Scientist: The target is the divalent-cation tolerance protein CutA from Prosthecochloris: MSDNTEVMCLVMTTVAGHEDAVRLSDIVLEQRLAACIHMIEIESCYRWKEKLCREREVQLMMKTTQESYPELEKLVREVHPYDLPEIIMVPVTAGSPPYLAWVRENVKR

The starting design is an 82-residue minibinder: NRVREIIERLREAYRMIADTARRAREALEAALRSGGEEEDEEDRPFRRNGPASRFALYLRILAVLLRLFAELIRALIRALQQ

Structure prediction before any mutation:
């Protein structure tokens, strides 16, 4: 019973624009490595070569299972447009049971 | 049914392959026009954005999609044998 809450995770990565976000999302969904992906326009601020940089990016938030995360990470590394992509996973500790079940049904095993 | 579902997935994978191949050709043509010269994006970390870098990206994507397509073909063969 508690296994369902521990198997879901959120995986986040960031790309430069909408076209790259859609392409990456389509690949991940077709491989069935995520059930759902949110695309959110963000503004990123960071320091690079001693300058403060600001740019617009698109963040992908992928709803998937912890079991699939290693394969998902490998796929994203293969098809990501950045040389050093941000790829981080956050385990989901709780969620509504019907939604958690839907995620499991839509991610390959 | 299972066969119909696999055929729809093959159709979508084919669409993605065709689009990616077209973009790869366009990136290669762009790289050849510049004589292989890439514009540096020195003020943006972790990103390569010239035509040669885009060509390499699209080749990696094609490799992934072709593997998926082959897997779907095998799944279809298995489904037809049942």
């Amino acid at each position: 019973m508690s296994d369902n809450t521990e198997v879901m995770c959120l995986v986040m990565t960031t790309v430069a624009g909408h076209e790259d976000a859609v392409r990456l999302s389509d690949i991940v969904l077709e491989q069935r490595l995520a059930a759902c992906i949110h695309m959110i326009e963000i503004e990123s601020c960071y320091r690079w070569k001693e300058k403060l940089c600001r740019e617009r990016e698109v963040q992908l938030m992928m709803k998937t299972t912890q079991e699939s995360y290693p394969e998902l990470e490998k796929l994203v590394r293969e098809v990501h447009p950045y040389d050093l992509p941000e790829i981080i996973m956050v385990p989901v500790t709780a969620g509504s049971p019907p939604y958690l079940a839907w995620v499991r049904e839509n991610v390959k095993r | 049914n299972r066969v119909r579902e696999i055929i729809e997935r093959l159709r979508e994978a084919y669409r993605m392959i065709a689009d990616t191949a077209r973009r790869a050709r366009e990136a290669l043509e762009a790289a050849l026009r510049s004589g292989g010269e890439e514009e540096d994006e020195e003020d943006r970390p972790f990103r390569r954005n010239g035509p040669a870098s885009r060509f390499a990206l699209y080749l990696r994507i094609l490799a992934v999609l072709l593997r998926l397509f082959a897997e779907l073909i095998r799944a279809l063969i298995r489904a037809l044998q049942q």

What does the site look like?

Colleague: The binder's two helices cover a hydrophobic patch around CutA's Ile27, Val79 and Pro81, bordered by its acidic Glu30 and Glu78. The loop between them reaches the target's Tyr46, Trp48, Tyr82 and Asp83. All structures and outcomes here are computed predictions, untested by experiment.

Scientist: The first step is R9Y with F46L. What do those swaps replace?

Colleague: Arg9, in the first helix, forms a salt bridge with target Glu30. Loop residue Phe46 has a backbone hydrogen bond to target Asp83 and touches Leu84. Predicted binding is unchanged, so the start remains the working design. Tyr9 rests against target Glu30 and Arg32, and Leu46 against Tyr46 and Tyr82, perhaps offsetting the lost polar bonds.

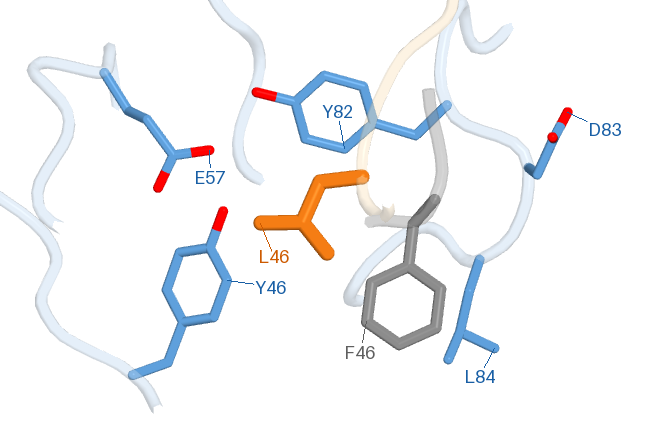
F46L near target Tyr46, Tyr82 and Asp83, with the old side chain gray, the new one orange and target residues blue. Dashes in these pictures mark polar contacts in a single prediction; only those that persist from model to model count as bonds in the text.

Scientist: What about R44H, A63R and E71R?

Colleague: Loop residue Arg44 pairs with target Glu55 and Glu57, while Ala63 and Glu71, in the second helix, have no lasting partners. The step is predicted to stabilize the complex and becomes the working design. His44 hydrogen-bonds to target Glu55, Arg63 pairs with Glu78, and Arg71 bonds to Gln31. Long side chains reaching the polar rim may help, though no swap is isolated.

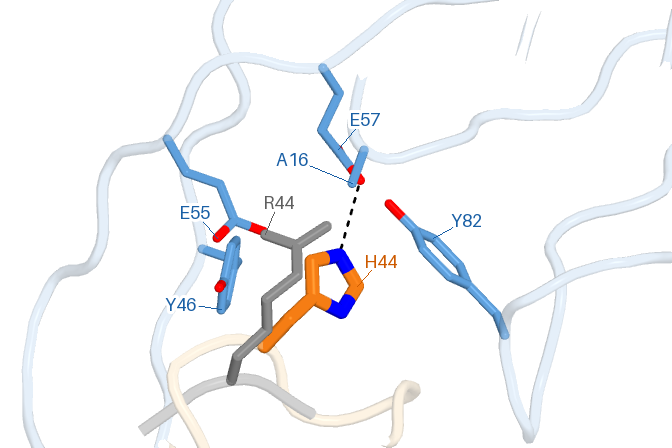
R44H beside target Glu55, Glu57 and Tyr82.

Scientist: And V64A with L68H, in the second helix?

Colleague: Val64 lies against target Leu75, Glu78 and Val79, and Leu68 against Glu30. Predicted binding is improved, and both swaps stay. Ala64 only grazes the target, while His68 hydrogen-bonds to the side chain and backbone of CutA's Glu30 and touches Gln31. Histidine plausibly suits that polar edge better than leucine.

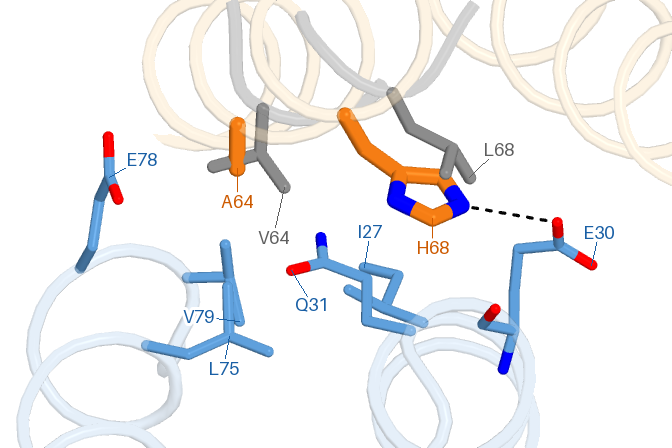
V64A and L68H facing target Glu30, Gln31, Leu75 and Val79.

Scientist: How do R47I, R48K, I61V and R67K fare?

Colleague: The arginines pair with target Glu55, Asp83 and Glu78, respectively, and Ile61 touches target Arg23, Ile27 and Val79. Predicted binding is reduced, so these are dropped. Lys67 keeps its salt bridge, but Ile47 and Lys48 lose theirs, and the shorter Val61 misses target Arg23. Either kind of loss could matter.

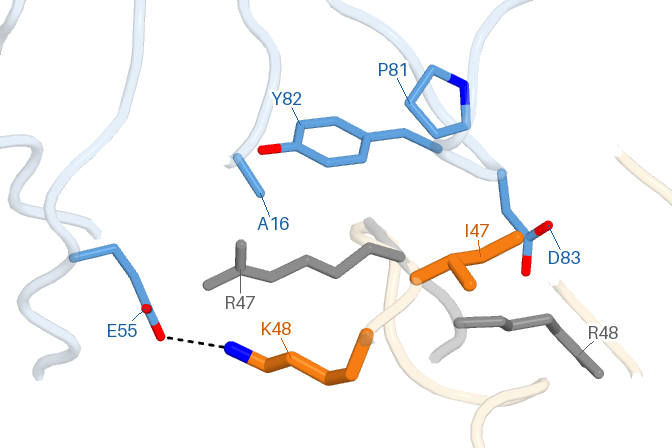
R47I and R48K near target Glu55, Tyr82 and Asp83.

Scientist: What happens with D19E, Y58F and I73T?

Colleague: Of these, only Tyr58 steadily touches CutA, at Arg23. Predicted binding is unchanged, as is the working design. Phe58 makes the same contact, suggesting the hydroxyl is dispensable, and the other positions still lack partners.

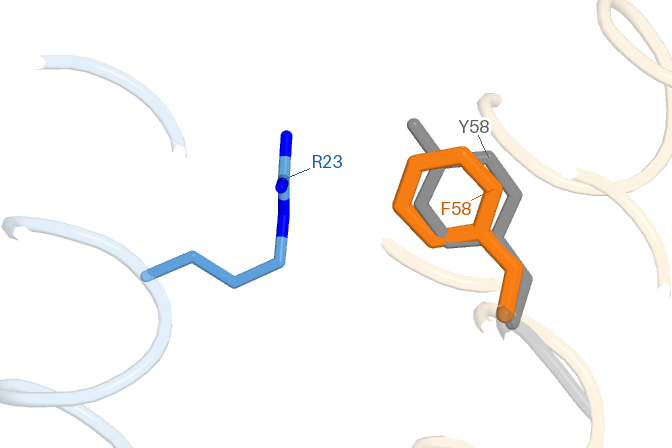
Y58F beside target Arg23.

Scientist: And L57R with L72T?

Colleague: In the second helix, Leu57 covers target Val79 and Pro81, while Leu72 brushes Glu30. This step is predicted to destabilize the complex severely and is discarded. The binder can no longer be placed reliably, so its new contacts are unknown. A charge on the hydrophobic patch is a likely cause, though Thr72 may contribute.

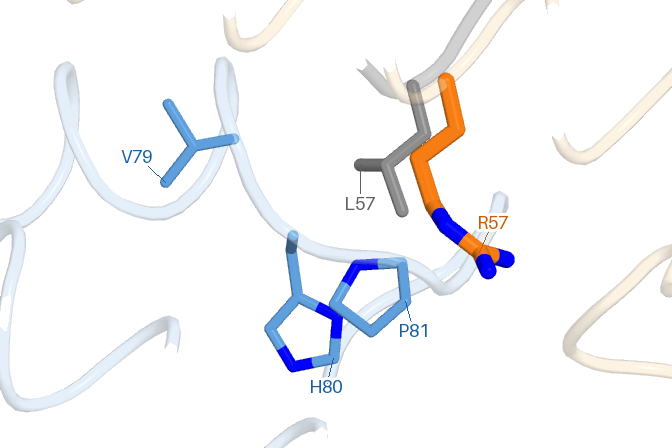
L57R with target Val79, His80 and Pro81.

Scientist: What do R9W, I61L and L65M do?

Colleague: Arg9 bonds to target Glu30, Ile61 sits on Arg23, Ile27 and Val79, and Leu65 skims Ile27. Predicted binding is reduced, and the working design stands. Leu61 keeps the same partners and Met65 settles against target Ile27, but Trp9 gives up the Glu30 bonds, and binder Glu5 loses its salt bridge to target Arg32. Those losses, or leucine's different branching, may be responsible.

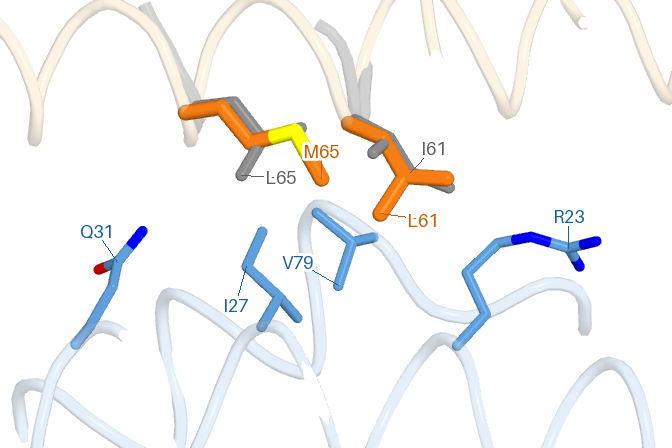
I61L and L65M near target Arg23, Ile27 and Val79.

Scientist: How about A13F, H44S, P45Y and R47A?

Colleague: Ala13 grazes target Glu30. In the loop, His44 bonds to target Tyr46 and Glu55, Pro45 lies on Tyr46 and Trp48, and Arg47 pairs with Glu55. The combination is predicted to destabilize the complex and is not kept. Phe13 meets target Glu30 and Gln31, and Tyr45 meets Trp48 and Leu84. However, Ser44 and Ala47 lose the bonds to target Glu55, and binder His68 loses a bond to Glu30, which may outweigh the added packing.

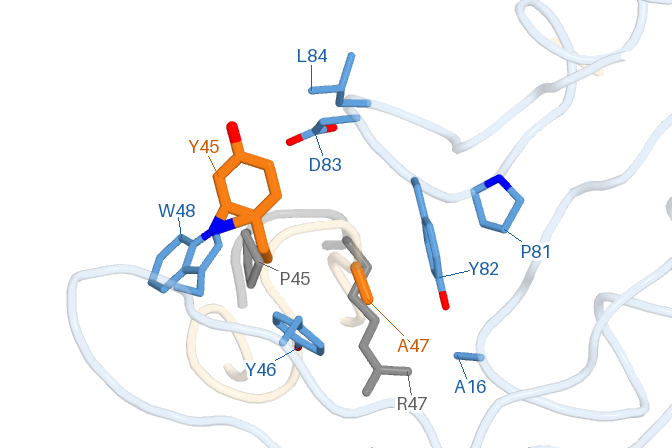
P45Y and R47A among target Tyr46, Trp48, Tyr82 and Leu84.

Scientist: What if P45Y comes with R9H instead?

Colleague: Again, Pro45 starts on target Tyr46 and Trp48, and Arg9 on Glu30 and Arg32. Predicted binding is unchanged, and neither swap stays. His9 hydrogen-bonds to target Glu30, and Tyr45 touches Trp48. This suggests the previous setback owes more to the other swaps than to P45Y.

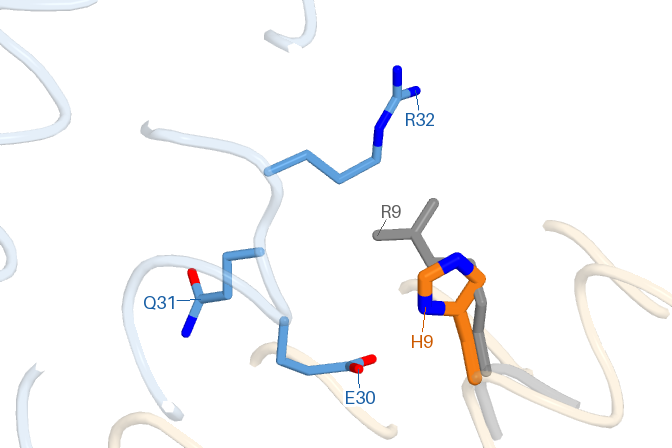
R9H beside target Glu30, Gln31 and Arg32.

Scientist: And E5P, A13I, R23G and F46A?

Colleague: Binder Glu5 and Arg23 pair with target Arg32 and Glu19, Ala13 grazes Glu30, and Phe46 touches target Tyr46, Tyr82 and Leu84. The step leaves predicted binding unchanged and is set aside. The salt bridges vanish and Ile13 remains peripheral, but Ala46 retains the backbone bond to target Asp83. Neither those bridges nor the phenyl ring seems essential.

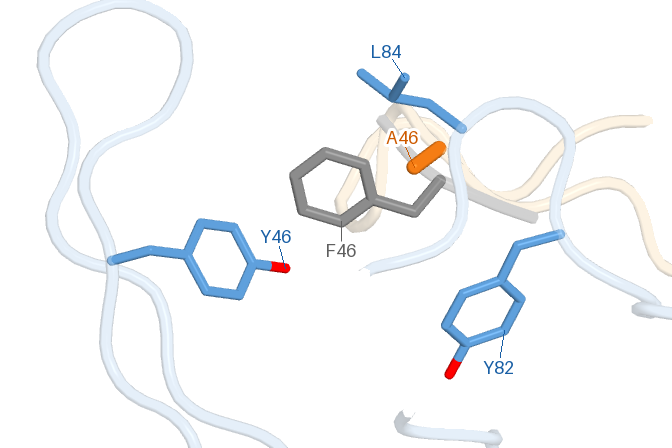
F46A near target Tyr46, Tyr82 and Leu84.

Scientist: What comes of D19E, L32I, F46P and R48A?

Colleague: Asp19 and Leu32 have no regular target partners. Phe46 holds target Asp83 through its backbone, and Arg48 through a salt bridge. Predicted binding is improved, giving a new working design. Pro46 keeps the backbone bond and touches target Trp48, Ala48 bonds backbone to backbone with target Pro81, and binder Arg47 gains a bridge to Glu57. Proline may stiffen the loop in a fitting shape, although the other swaps, even those away from the interface, could share the credit.

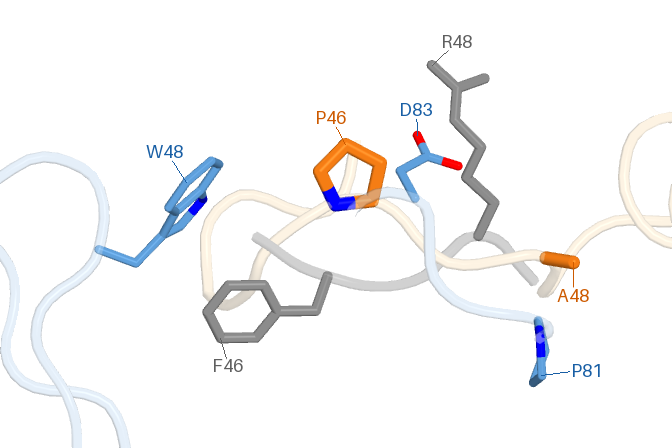
F46P and R48A near target Trp48, Pro81 and Asp83, with the old binder laid onto the new pose.

Scientist: What about D43N, P45K and L57D?

Colleague: Asp43 skims the target's strands, Pro45 rests on its Tyr46 and Trp48, and Leu57 on its Val79 and Pro81. Predicted binding is sharply reduced, so none is kept. Asn43 stays marginal and Lys45 pairs with target Glu57, but Asp57 hardly reaches Pro81, and binder Arg47 and Ala48 lose their recent gains. A carboxylate is probably a poor cover for this nonpolar surface.

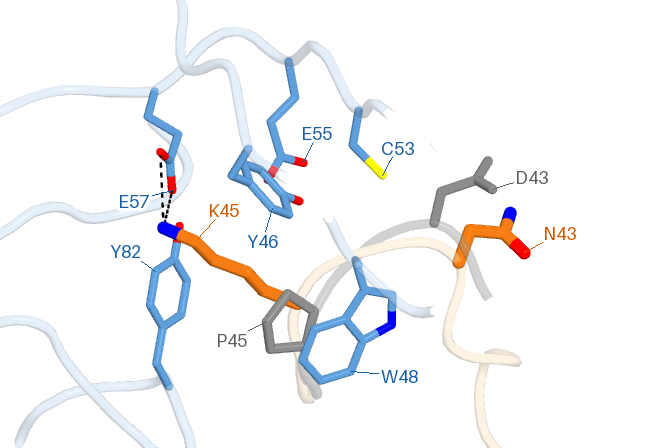
P45K and D43N near target Tyr46, Trp48 and Glu57.

Scientist: And E12K, E41D and E42K?

Colleague: Glu12 brushes target Glu30, Glu41 has no settled partner, and Glu42 pairs with target Lys51. With predicted binding unchanged, the working design stays. Lys42 loses that bridge, but binder Asp43 takes it over, possibly compensating.

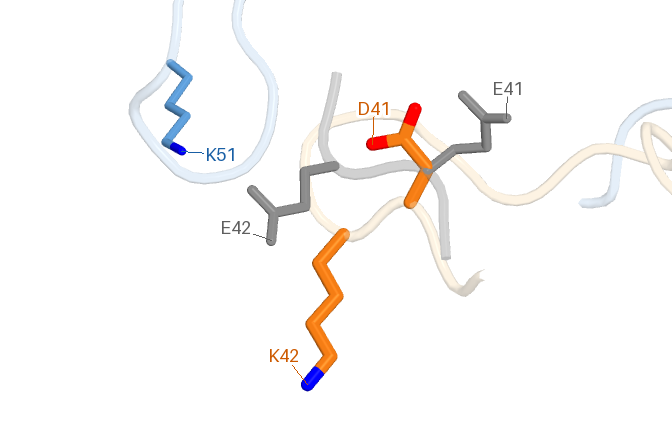
E42K and E41D near target Lys51.

Scientist: How do R9K, M16N and L57A turn out?

Colleague: Arg9 bonds to the backbone of target Glu30, Met16 spans Asp26, Ile27 and Glu30 from the first helix, and Leu57 covers Val79 and Pro81. The step is predicted to destabilize the complex greatly and is dropped. No dependable bound arrangement emerges. Removing nonpolar bulk from both helices is the likely cause.

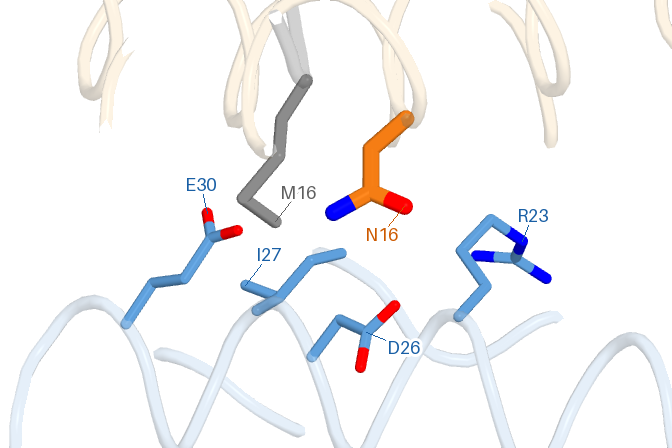
M16N with target Asp26, Ile27 and Glu30.

Scientist: What about D43W and H44Y in the loop?

Colleague: Asp43 lightly touches target Tyr46, Trp48 and Cys53, and the backbone of His44 bonds to Trp48. Predicted binding is reduced, and neither swap is retained. Trp43 only grazes target Trp48, while Tyr44 leans on it without the hydrogen bond. The larger rings may disturb the loop's fit.

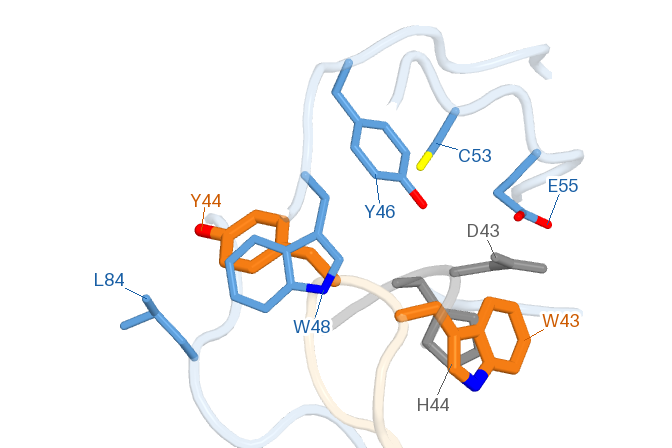
H44Y and D43W near target Tyr46, Trp48 and Cys53.

Scientist: And R9Y, E42K, R60V and L72D?

Colleague: Arg9 bonds to target Glu30, Leu72 brushes it, and Glu42 pairs with Lys51. Arg60, in the second helix, hydrogen-bonds to the backbone of target Glu78 and His80. Predicted binding is greatly reduced, so the step is rejected, and there is no trustworthy pose to inspect. R9Y and E42K appear in earlier neutral steps, which points toward losing Arg60's bonds or putting a charge at position 72.

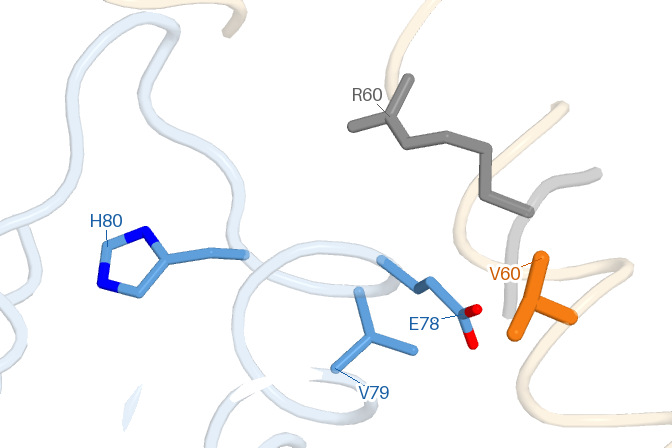
R60V with target Glu78, Val79 and His80.

Scientist: Which design is best overall?

Colleague: The one carrying D19E, L32I, R44H, F46P, R48A, A63R, V64A, L68H and E71R, whose predicted binding is greatly improved over the start: NRVREIIERLREAYRMIAETARRAREALEAAIRSGGEEEDEEDHPPRANGPASRFALYLRILRALLRHFARLIRALIRALQQ

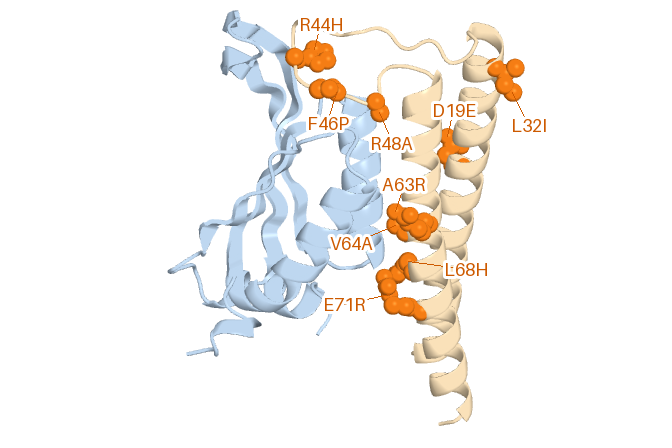
The final complex, with the target pale blue, the binder pale orange and side chains that differ from the start as orange spheres.

Scientist: So what does this target want from a binder?

Colleague: The predictions favor a hydrophobic center, with binder Met16, Leu57 and Ile61 over target Ile27, Val79 and Pro81. Around it they favor hydrogen-bond donors and positive charges: binder Arg60, Arg63 and Arg67 at target Glu78, and binder His68 and Arg71 at Glu30 and Gln31, with a small residue at binder position 64. In the loop, they favor Pro46 and Ala48 making backbone bonds to target Asp83 and Pro81, and Arg47 reaching target Glu55 and Glu57.

Since the swaps come in groups, individual roles are inferences. Still, every large predicted loss replaces Leu57 or Arg60, so avoid charged or tiny residues at 57 and keep arginine at 60. Be wary too of polar residues at binder positions 16 and 72, of shortening Arg47, and of bulky aromatics together at 43 and 44.